# Nanobody variants modelled against bacterial 5-hydroxyisourate hydrolase

The target was bacterial 5-hydroxyisourate hydrolase, an enzyme of uric acid breakdown.

Target sequence: MSEQTAARLTTHVLDTSLGRPASGIAVTLWRLGHGGGREKVAEAVTNADGRCDAPLMAGETFAVGEYELVFAAGTYFDATGRDLPEPKFLSDVVIRFGIADKTHYHVPLLISPFGYSTYRGS

Starting nanobody: EVQLVESGGRLVRTGGSLRLSCAASGSTSRVFAAGWFRQAPGKEREVVALILLQIGTTQHADFVKGRFTISRDNAKNTVYLQMNSLKPEDTAVYYCAAYPEITLIPYWGQGTQVTVSS

This is the structural model for those sequences.
Amino acid sequence: MSEQTAARLTTHVLDTSLGRPASGIAVTLWRLGHGGGREKVAEAVTNADGRCDAPLMAGETFAVGEYELVFAAGTYFDATGRDLPEPKFLSDVVIRFGIADKTHYHVPLLISPFGYSTYRGS
Amino acid sequence: EVQLVESGGRLVRTGGSLRLSCAASGSTSRVFAAGWFRQAPGKEREVVALILLQIGTTQHADFVKGRFTISRDNAKNTVYLQMNSLKPEDTAVYYCAAYPEITLIPYWGQGTQVTVSS
């Protein structure tokens, strides 16, 4: 074992309306550029534990900067058999955040059809 | 390993109040959220309320609409559910859940029975 504090970006998703990990949510990580553009850094789909199988950023790809995580919550809600109005209140959930140093950043999503929360976790 | 022990469930009259407690022991420092679920006979277990333990943010199910309030006492490793204006449809076994950061699969208590009579 070696690098318990190695720089990496992780997330997990808890469906707070069901009290369960949210499996099958597509997650996209974007790095924001100075010119107003953005660059896709990673894509993943949450597994049965509500996590990505690998960090969204780690090793040489990990960089200080401004980012957005985009969660495809609407597609997830459809897959779980919810009967929700169209358009959904939440379809894509976007979390804009900054990475200021090379440490572990954990940016989880707590989500329900009509609300969400995020925070910097451990 | 986290062990959860619920207490406080009993028979109460419609319109009454009750406070449930959930005491946690074991490796509780890695638990980031806790909550209450309930299961009525013939029904699936459903979430009643959740709380983020570090910052105190709460979510309550719509069916409790300001009647129930989740809270915590971090010094005692205890989570509470204050239940007011109880109705017969609140009759259920109430379970405490604690969510570890690593797996998001909650630890469960044994449950405590709440019965609301007319």

The site combined target strand residues, including His12, Leu14, Gly19, Pro21 and Leu110, with loop residues such as Thr16, Asp49, Arg51 and Tyr119. All structures were computed, and every statement about binding rests on prediction rather than measurement. Numbering is sequential along each chain, not by an antibody scheme, and all mutations were in the nanobody.

## 1. Positions 59, 102 and 105

This variant carried tryptophan in place of Gln59 in CDR2 and, in CDR3, aspartate in place of Ile102 and arginine in place of Ile105. Gln59 had hydrogen-bonded to target Thr16, the Ile102 backbone had bonded to target Arg51, and Ile105 had grazed target Asp49. In the prediction, the mutant looked like a large step backward from the starting design. It could not be placed reliably, and no single mutation could be blamed.

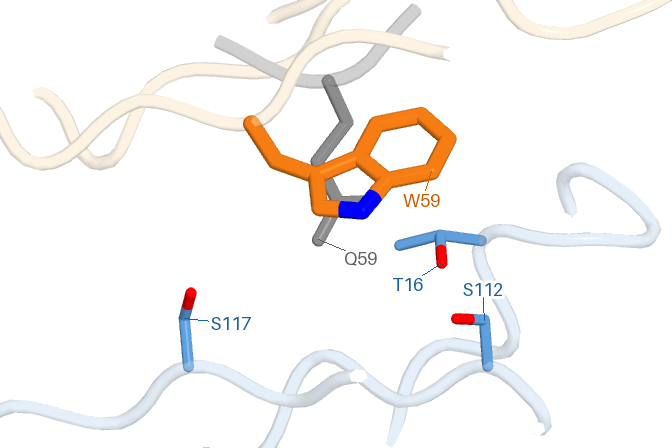
Tryptophan in place of Gln59 near target Thr16, Ser112 and Ser117, with the old side chain gray, the new one orange and target residues blue. These views use one predicted model apiece and draw its polar contacts as dashes; a bond that most other predictions lack is treated as absent in the text.

## 2. Position 50

Glutamate in place of Leu50 altered a CDR2 residue that had rested against target Thr16. Under this mutation, predicted binding was far worse. No dependable complex emerged, possibly because a carboxylate was costly to bury there.

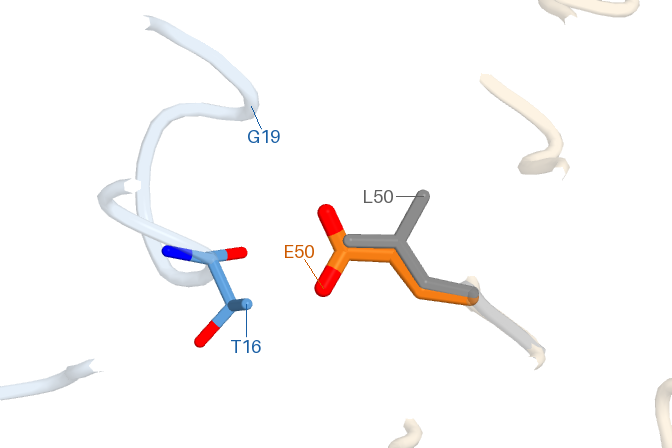
Glutamate in place of Leu50, overlaid on the earlier design's pose, with target Thr16 and Gly19.

## 3. Positions 57, 59 and 102

Isoleucine in place of Thr57, which had brushed target Ser117, accompanied tryptophan in place of Gln59 and aspartate in place of Ile102, the partners of target Thr16 and Arg51. As a result, much predicted affinity was lost. The binding mode was uncertain. The two mutations shared with variant 1 were suspects, although neither was tested alone.

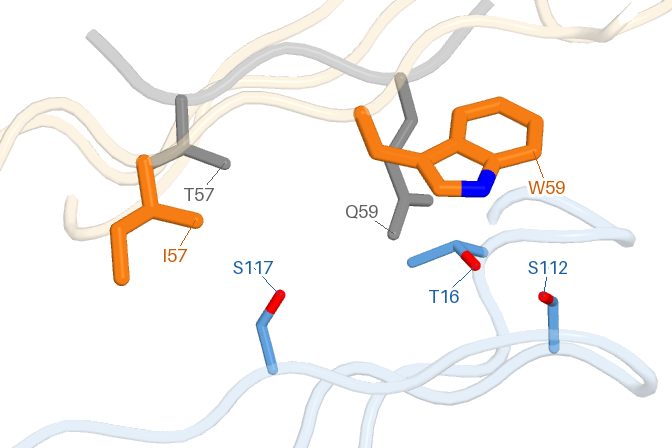
Tryptophan in place of Gln59 and isoleucine in place of Thr57, with target Thr16, Ser112 and Ser117.

## 4. Positions 32, 52 and 101

The mutations were leucine in place of Phe32, phenylalanine in place of Leu52 and leucine in place of Glu101. Phe32, in CDR1, had contacted target His12 and Tyr119, and Leu52 had met target Leu110 and Tyr119. Glu101 had hydrogen-bonded to target His106 and, through its backbone, to target His12 and Arg51. The modelled mutant appeared far weaker than the running best. Without a trustworthy structure, the effect of reshaped packing could not be separated from that of lost charge.

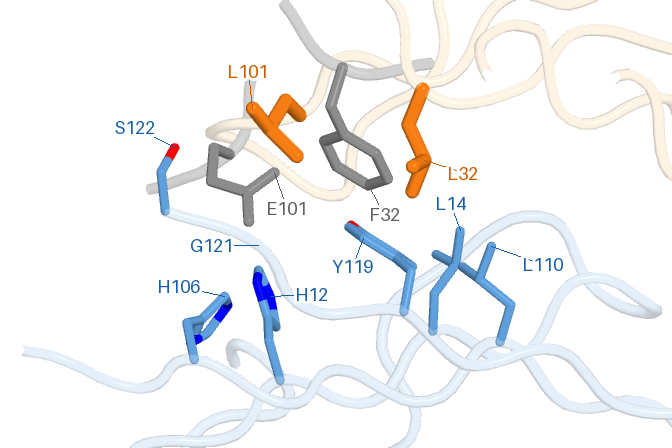
Leucine in place of both Glu101 and Phe32, with target His12, Leu14, His106, Leu110 and Tyr119.

## 5. Position 50

Threonine in place of Leu50 put a small polar residue where leucine had met target Thr16. With this mutation, computed binding was much poorer. No orientation was convincing. Together with variant 2, this suggested a need for leucine's nonpolar reach, beyond the mere absence of charge.

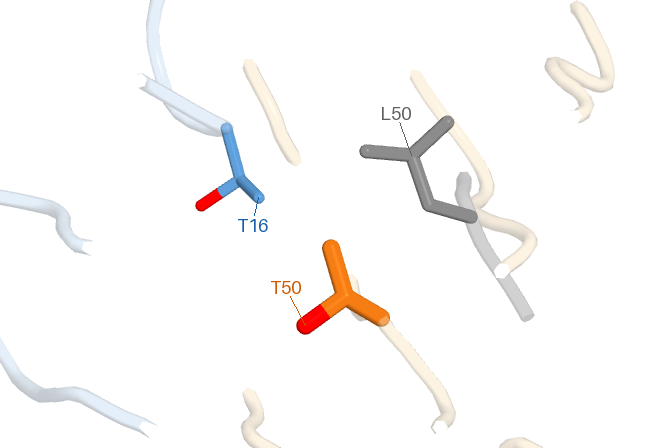
Threonine in place of Leu50, with target Thr16.

## 6. Positions 59, 99 and 105

This variant combined tryptophan in place of Gln59, phenylalanine in place of Tyr99 and histidine in place of Ile105. Tyr99, in CDR3, had lain against target Leu14 and Gly19 and hydrogen-bonded to the latter's backbone; the other two had adjoined target Thr16 and Asp49. Predicted affinity fell sharply. The complex was unresolved, leaving both tryptophan's bulk and the missing tyrosine hydroxyl as possible causes.

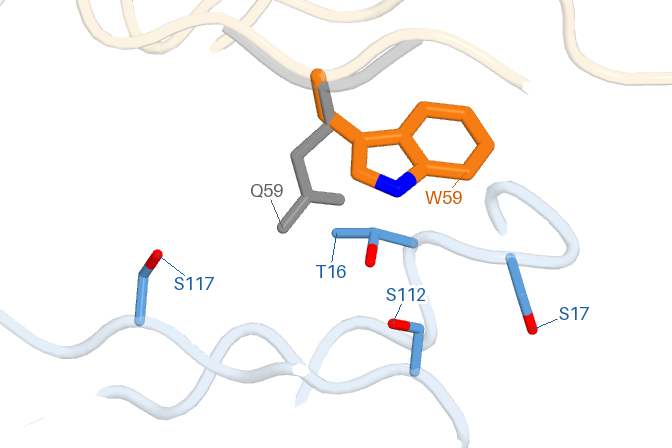
Tryptophan in place of Gln59, overlaid on the earlier design's pose, with target Thr16, Ser17, Ser112 and Ser117.

## 7. Positions 33 and 102

Leucine in place of Ala33, which had lacked steady target contact, was paired with arginine in place of Ile102, whose backbone had bonded to target Arg51. The mutant looked like an improvement in the prediction and replaced the starting design as the running best.

Leu33 grazed target Leu14, and Arg102 kept the backbone bond. Framework Val47 gained packing against target Leu18, while Glu101 lost its backbone bond to target His12 and gained a bond to the backbone of target Ser122. The benefit may have come from a resettling of the interface, attributable to neither mutation alone.

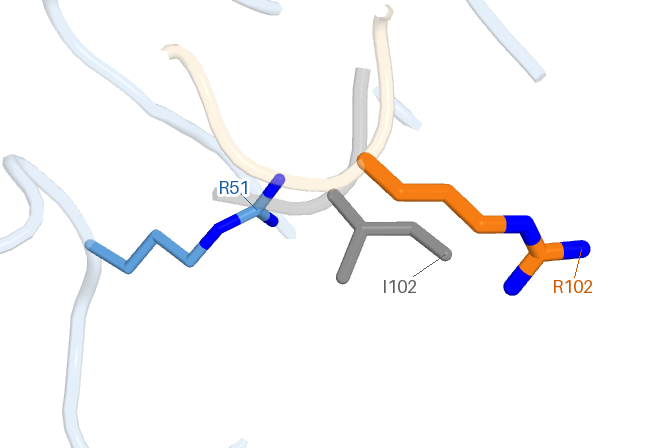
Arginine in place of Ile102, with target Arg51.

## 8. Position 54

Proline in place of Gln54 changed a CDR2 residue with no persistent target contact. Under this mutation, predicted binding was better, and the variant became the running best. Pro54 packed against target Tyr119, Glu101 gained a hydrogen bond to that tyrosine, and Phe32 reached target Leu110. Proline rings sit well against aromatic faces and restrict backbone motion, and either property could have helped.

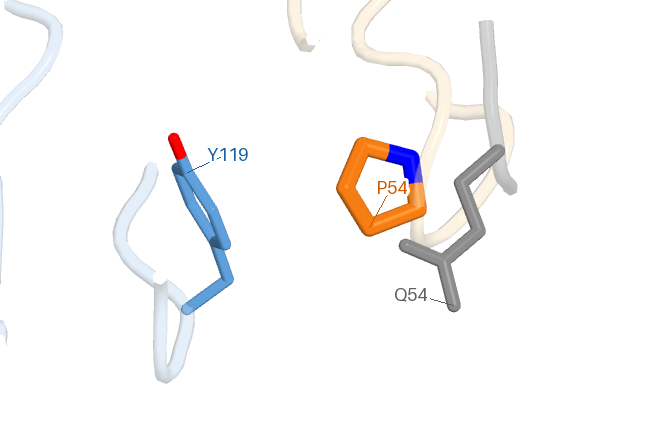
Proline in place of Gln54, with target Tyr119.

## 9. Positions 100, 102 and 105

CDR3 received threonine in place of Pro100, aspartate in place of Arg102 and tyrosine in place of Ile105. Of these, only Arg102 had held a steady contact, its backbone bond to target Arg51. As a result of the mutations, predicted affinity was gained, and all three were carried forward.

Tyr105 lay against target Pro21 and Asp49 and hydrogen-bonded to the backbone of target Ala48. Thr103 and the Leu104 backbone gained bonds to target Asp49. Asp102 only brushed target Asp49 and Arg51, and Thr100 made no lasting contact. The network around Tyr105 was a plausible explanation, although no variant isolated it.

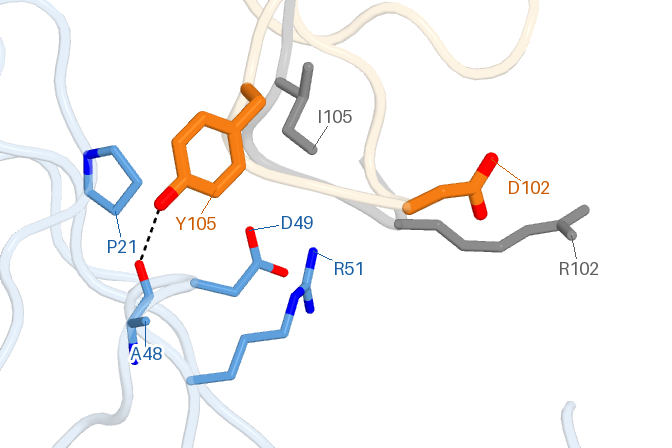
Tyrosine in place of Ile105 and aspartate in place of Arg102, with target Pro21, Ala48, Asp49 and Arg51.

## 10. Positions 32, 59 and 102

This variant had methionine in place of Phe32, asparagine in place of Gln59 and isoleucine in place of Asp102. Phe32 had contacted target His12 and Tyr119, Gln59 had bonded to target Thr16 and Ser112, and Asp102 had skimmed target Asp49 and Arg51. The computed result was a major setback.

Met32 retained only target Tyr119, and Asn59 only target Thr16. Ile102 restored the backbone bond to target Arg51, but Thr103 and Leu104 lost their bonds to target Asp49. These losses probably outweighed the one recovery.

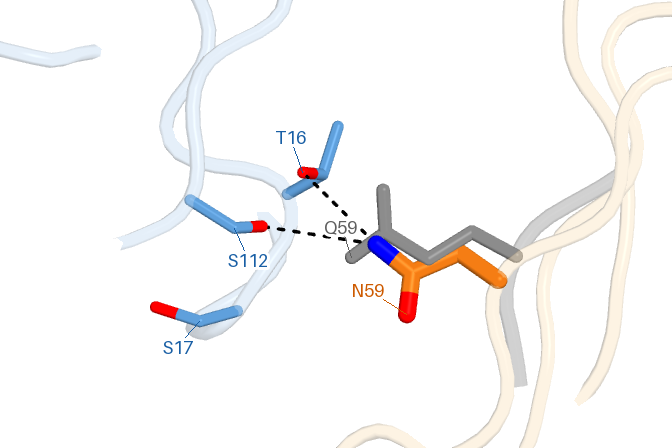
Asparagine in place of Gln59, with target Thr16, Ser17 and Ser112.

## 11. Position 59

Asparagine in place of Gln59, the hydrogen-bond partner of target Thr16 and Ser112, was next examined alone. Predicted binding was worse, though less severely than in variant 10. Asn59 scarcely reached either partner, and Thr103 and Leu104 again lost their bonds to target Asp49. Shortening the amide side chain by one methylene apparently affected CDR3 as well.

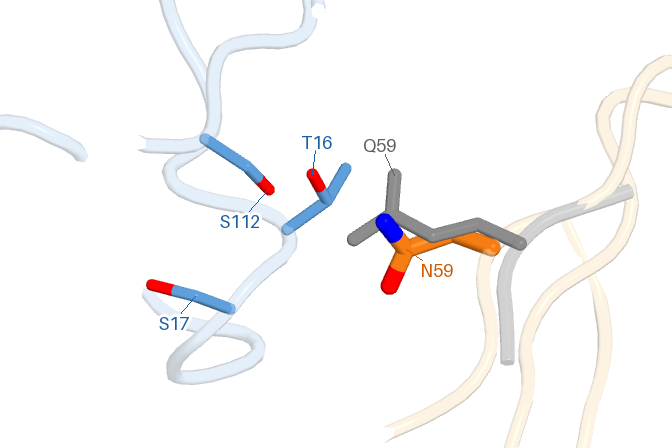
Asparagine in place of Gln59, beside target Thr16, Ser17 and Ser112.

## 12. Position 99

Serine in place of Tyr99 changed the residue that had covered target Leu14 and bonded to the backbone of target Gly19. Modelled affinity dropped steeply as a result. No reliable arrangement was found. Serine kept a hydroxyl but presumably lacked the ring needed to position it and provide packing.

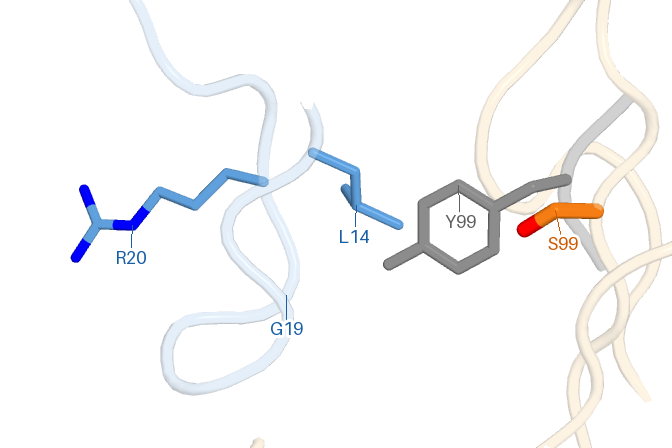
Serine in place of Tyr99, with target Leu14, Gly19 and Arg20.

## 13. Positions 30, 59 and 101

The mutations were asparagine in place of Arg30, tryptophan in place of Gln59 and aspartate in place of Glu101. Arg30 had hydrogen-bonded to the backbone of target Ser122, Gln59 to target Thr16 and Ser112, and Glu101 to target Arg51 and Tyr119. By prediction, the mutant looked far inferior to the running best. Its placement was too uncertain to show which change mattered.

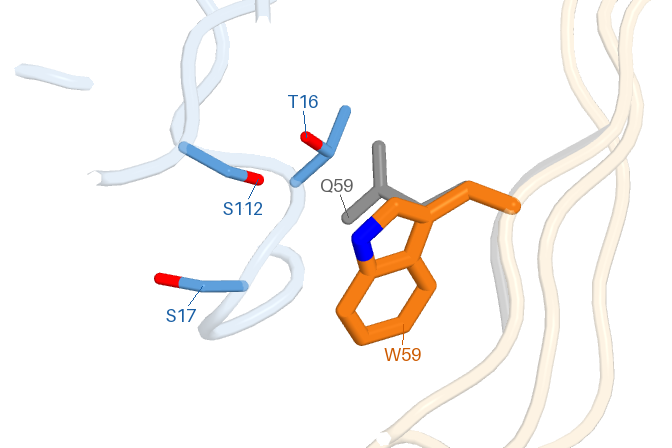
Tryptophan in place of Gln59, overlaid on the earlier design's pose, with target Thr16, Ser17 and Ser112.

## 14. Position 32

Tyrosine in place of Phe32 added a hydroxyl to the ring lying against target His12 and Tyr119. Under this mutation, computed binding was far worse. Tyr32 kept both contacts and gained a hydrogen bond to target His12. However, Leu104 traded packing against target His12 and Leu14 for target Asp49, to which Thr103 no longer bonded. Accommodating the hydroxyl may have displaced CDR3, costing more than the new bond supplied.

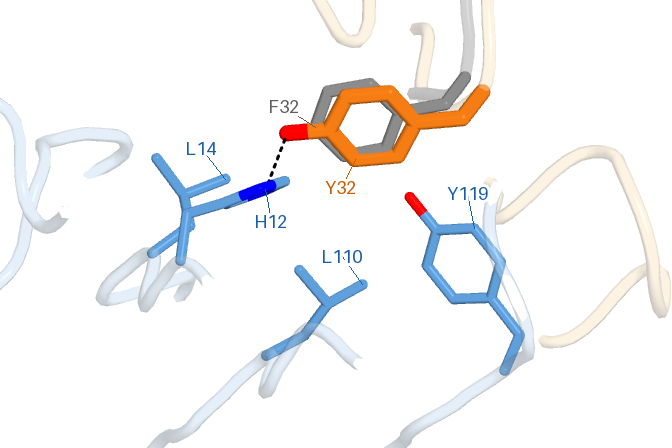
Tyrosine in place of Phe32, with target His12, Leu14, Leu110 and Tyr119.

## 15. Position 101

Lysine in place of Glu101 reversed the charge of a residue that had bonded to target Tyr119 and, by its backbone, to target Arg51. As a result, a great deal of predicted affinity was lost. No credible complex was obtained. Lysine could not accept hydrogen bonds as glutamate did, and may have been repelled by target Arg51.

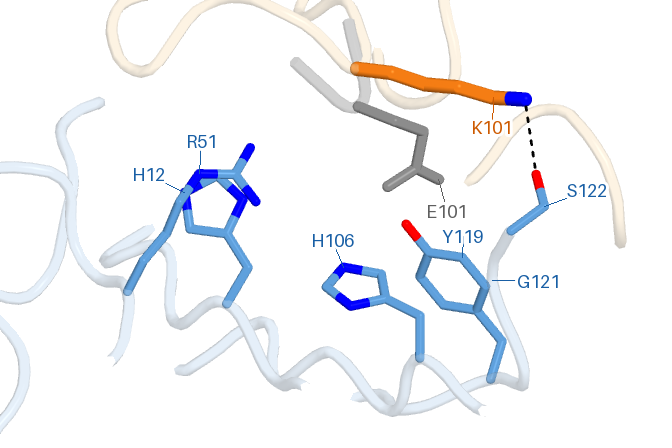
Lysine in place of Glu101, with target His12, Arg51, His106, Tyr119, Gly121 and Ser122.

## 16. Positions 32, 50 and 104

This variant carried histidine in place of Phe32, phenylalanine in place of Leu50 and tyrosine in place of Leu104. Phe32 had met target His12 and Tyr119, and Leu50 target Thr16. Leu104 had contacted target His12, Leu14 and Pro21, with a backbone bond to target Asp49. The modelled mutant looked like a large step backward.

Phe50 spread across target Leu14, Thr16 and Gly19, and Tyr104 across target His12, Val13 and Leu14, but His32 only grazed target Tyr119. Despite some gains elsewhere, Leu52, Pro54 and Thr103 lost contacts with target Leu110, Tyr119 and Asp49, respectively. The larger side chains may have shifted the interface, although their effects were not separable from histidine's.

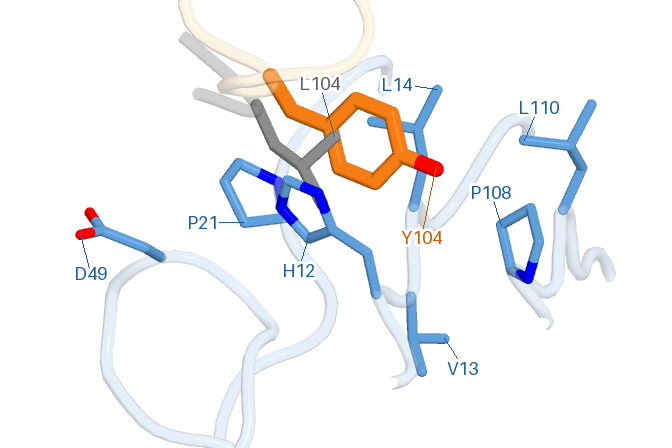
Tyrosine in place of Leu104, with target His12, Val13, Leu14, Pro21 and Asp49.

## What the predictions favored

Variant 9 was the best design overall, with a confidently modelled interface and predicted binding far better than that of the start. It carried Leu33, Pro54, Thr100, Asp102 and Tyr105.

Final sequence: EVQLVESGGRLVRTGGSLRLSCAASGSTSRVFLAGWFRQAPGKEREVVALILLPIGTTQHADFVKGRFTISRDNAKNTVYLQMNSLKPEDTAVYYCAAYTEDTLYPYWGQGTQVTVSS

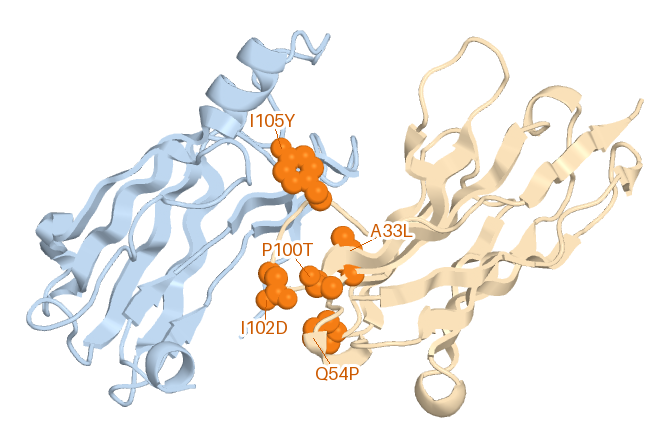
The whole final complex, with the target pale blue, the nanobody pale orange and side chains differing from the start as orange spheres.

The predictions favored closely fitted nonpolar side chains: Phe32, Leu52 and Pro54 around target Tyr119, Leu50 against target Thr16, and Leu104 over target His12, Leu14 and Pro21. The framework added packing through Phe37 and Val47, and a salt bridge from Glu44 to target Arg20.

Favored polar residues had the reach to meet their partners: glutamine at 59 for target Thr16 and Ser112, glutamate at 101 for target Tyr119, and tyrosines at 99 and 105 that combined packing with bonds to the target backbone. Bonds from Thr103 and Leu104 to target Asp49 also marked the best design.

Single mutations argued against polar residues at 50, shorter ones at 59 or 99, an added hydroxyl at 32 and positive charge at 101. Tryptophan at 59 always accompanied much poorer predicted binding, although it appeared only in combinations. New contacts were favored when the surrounding packing was preserved.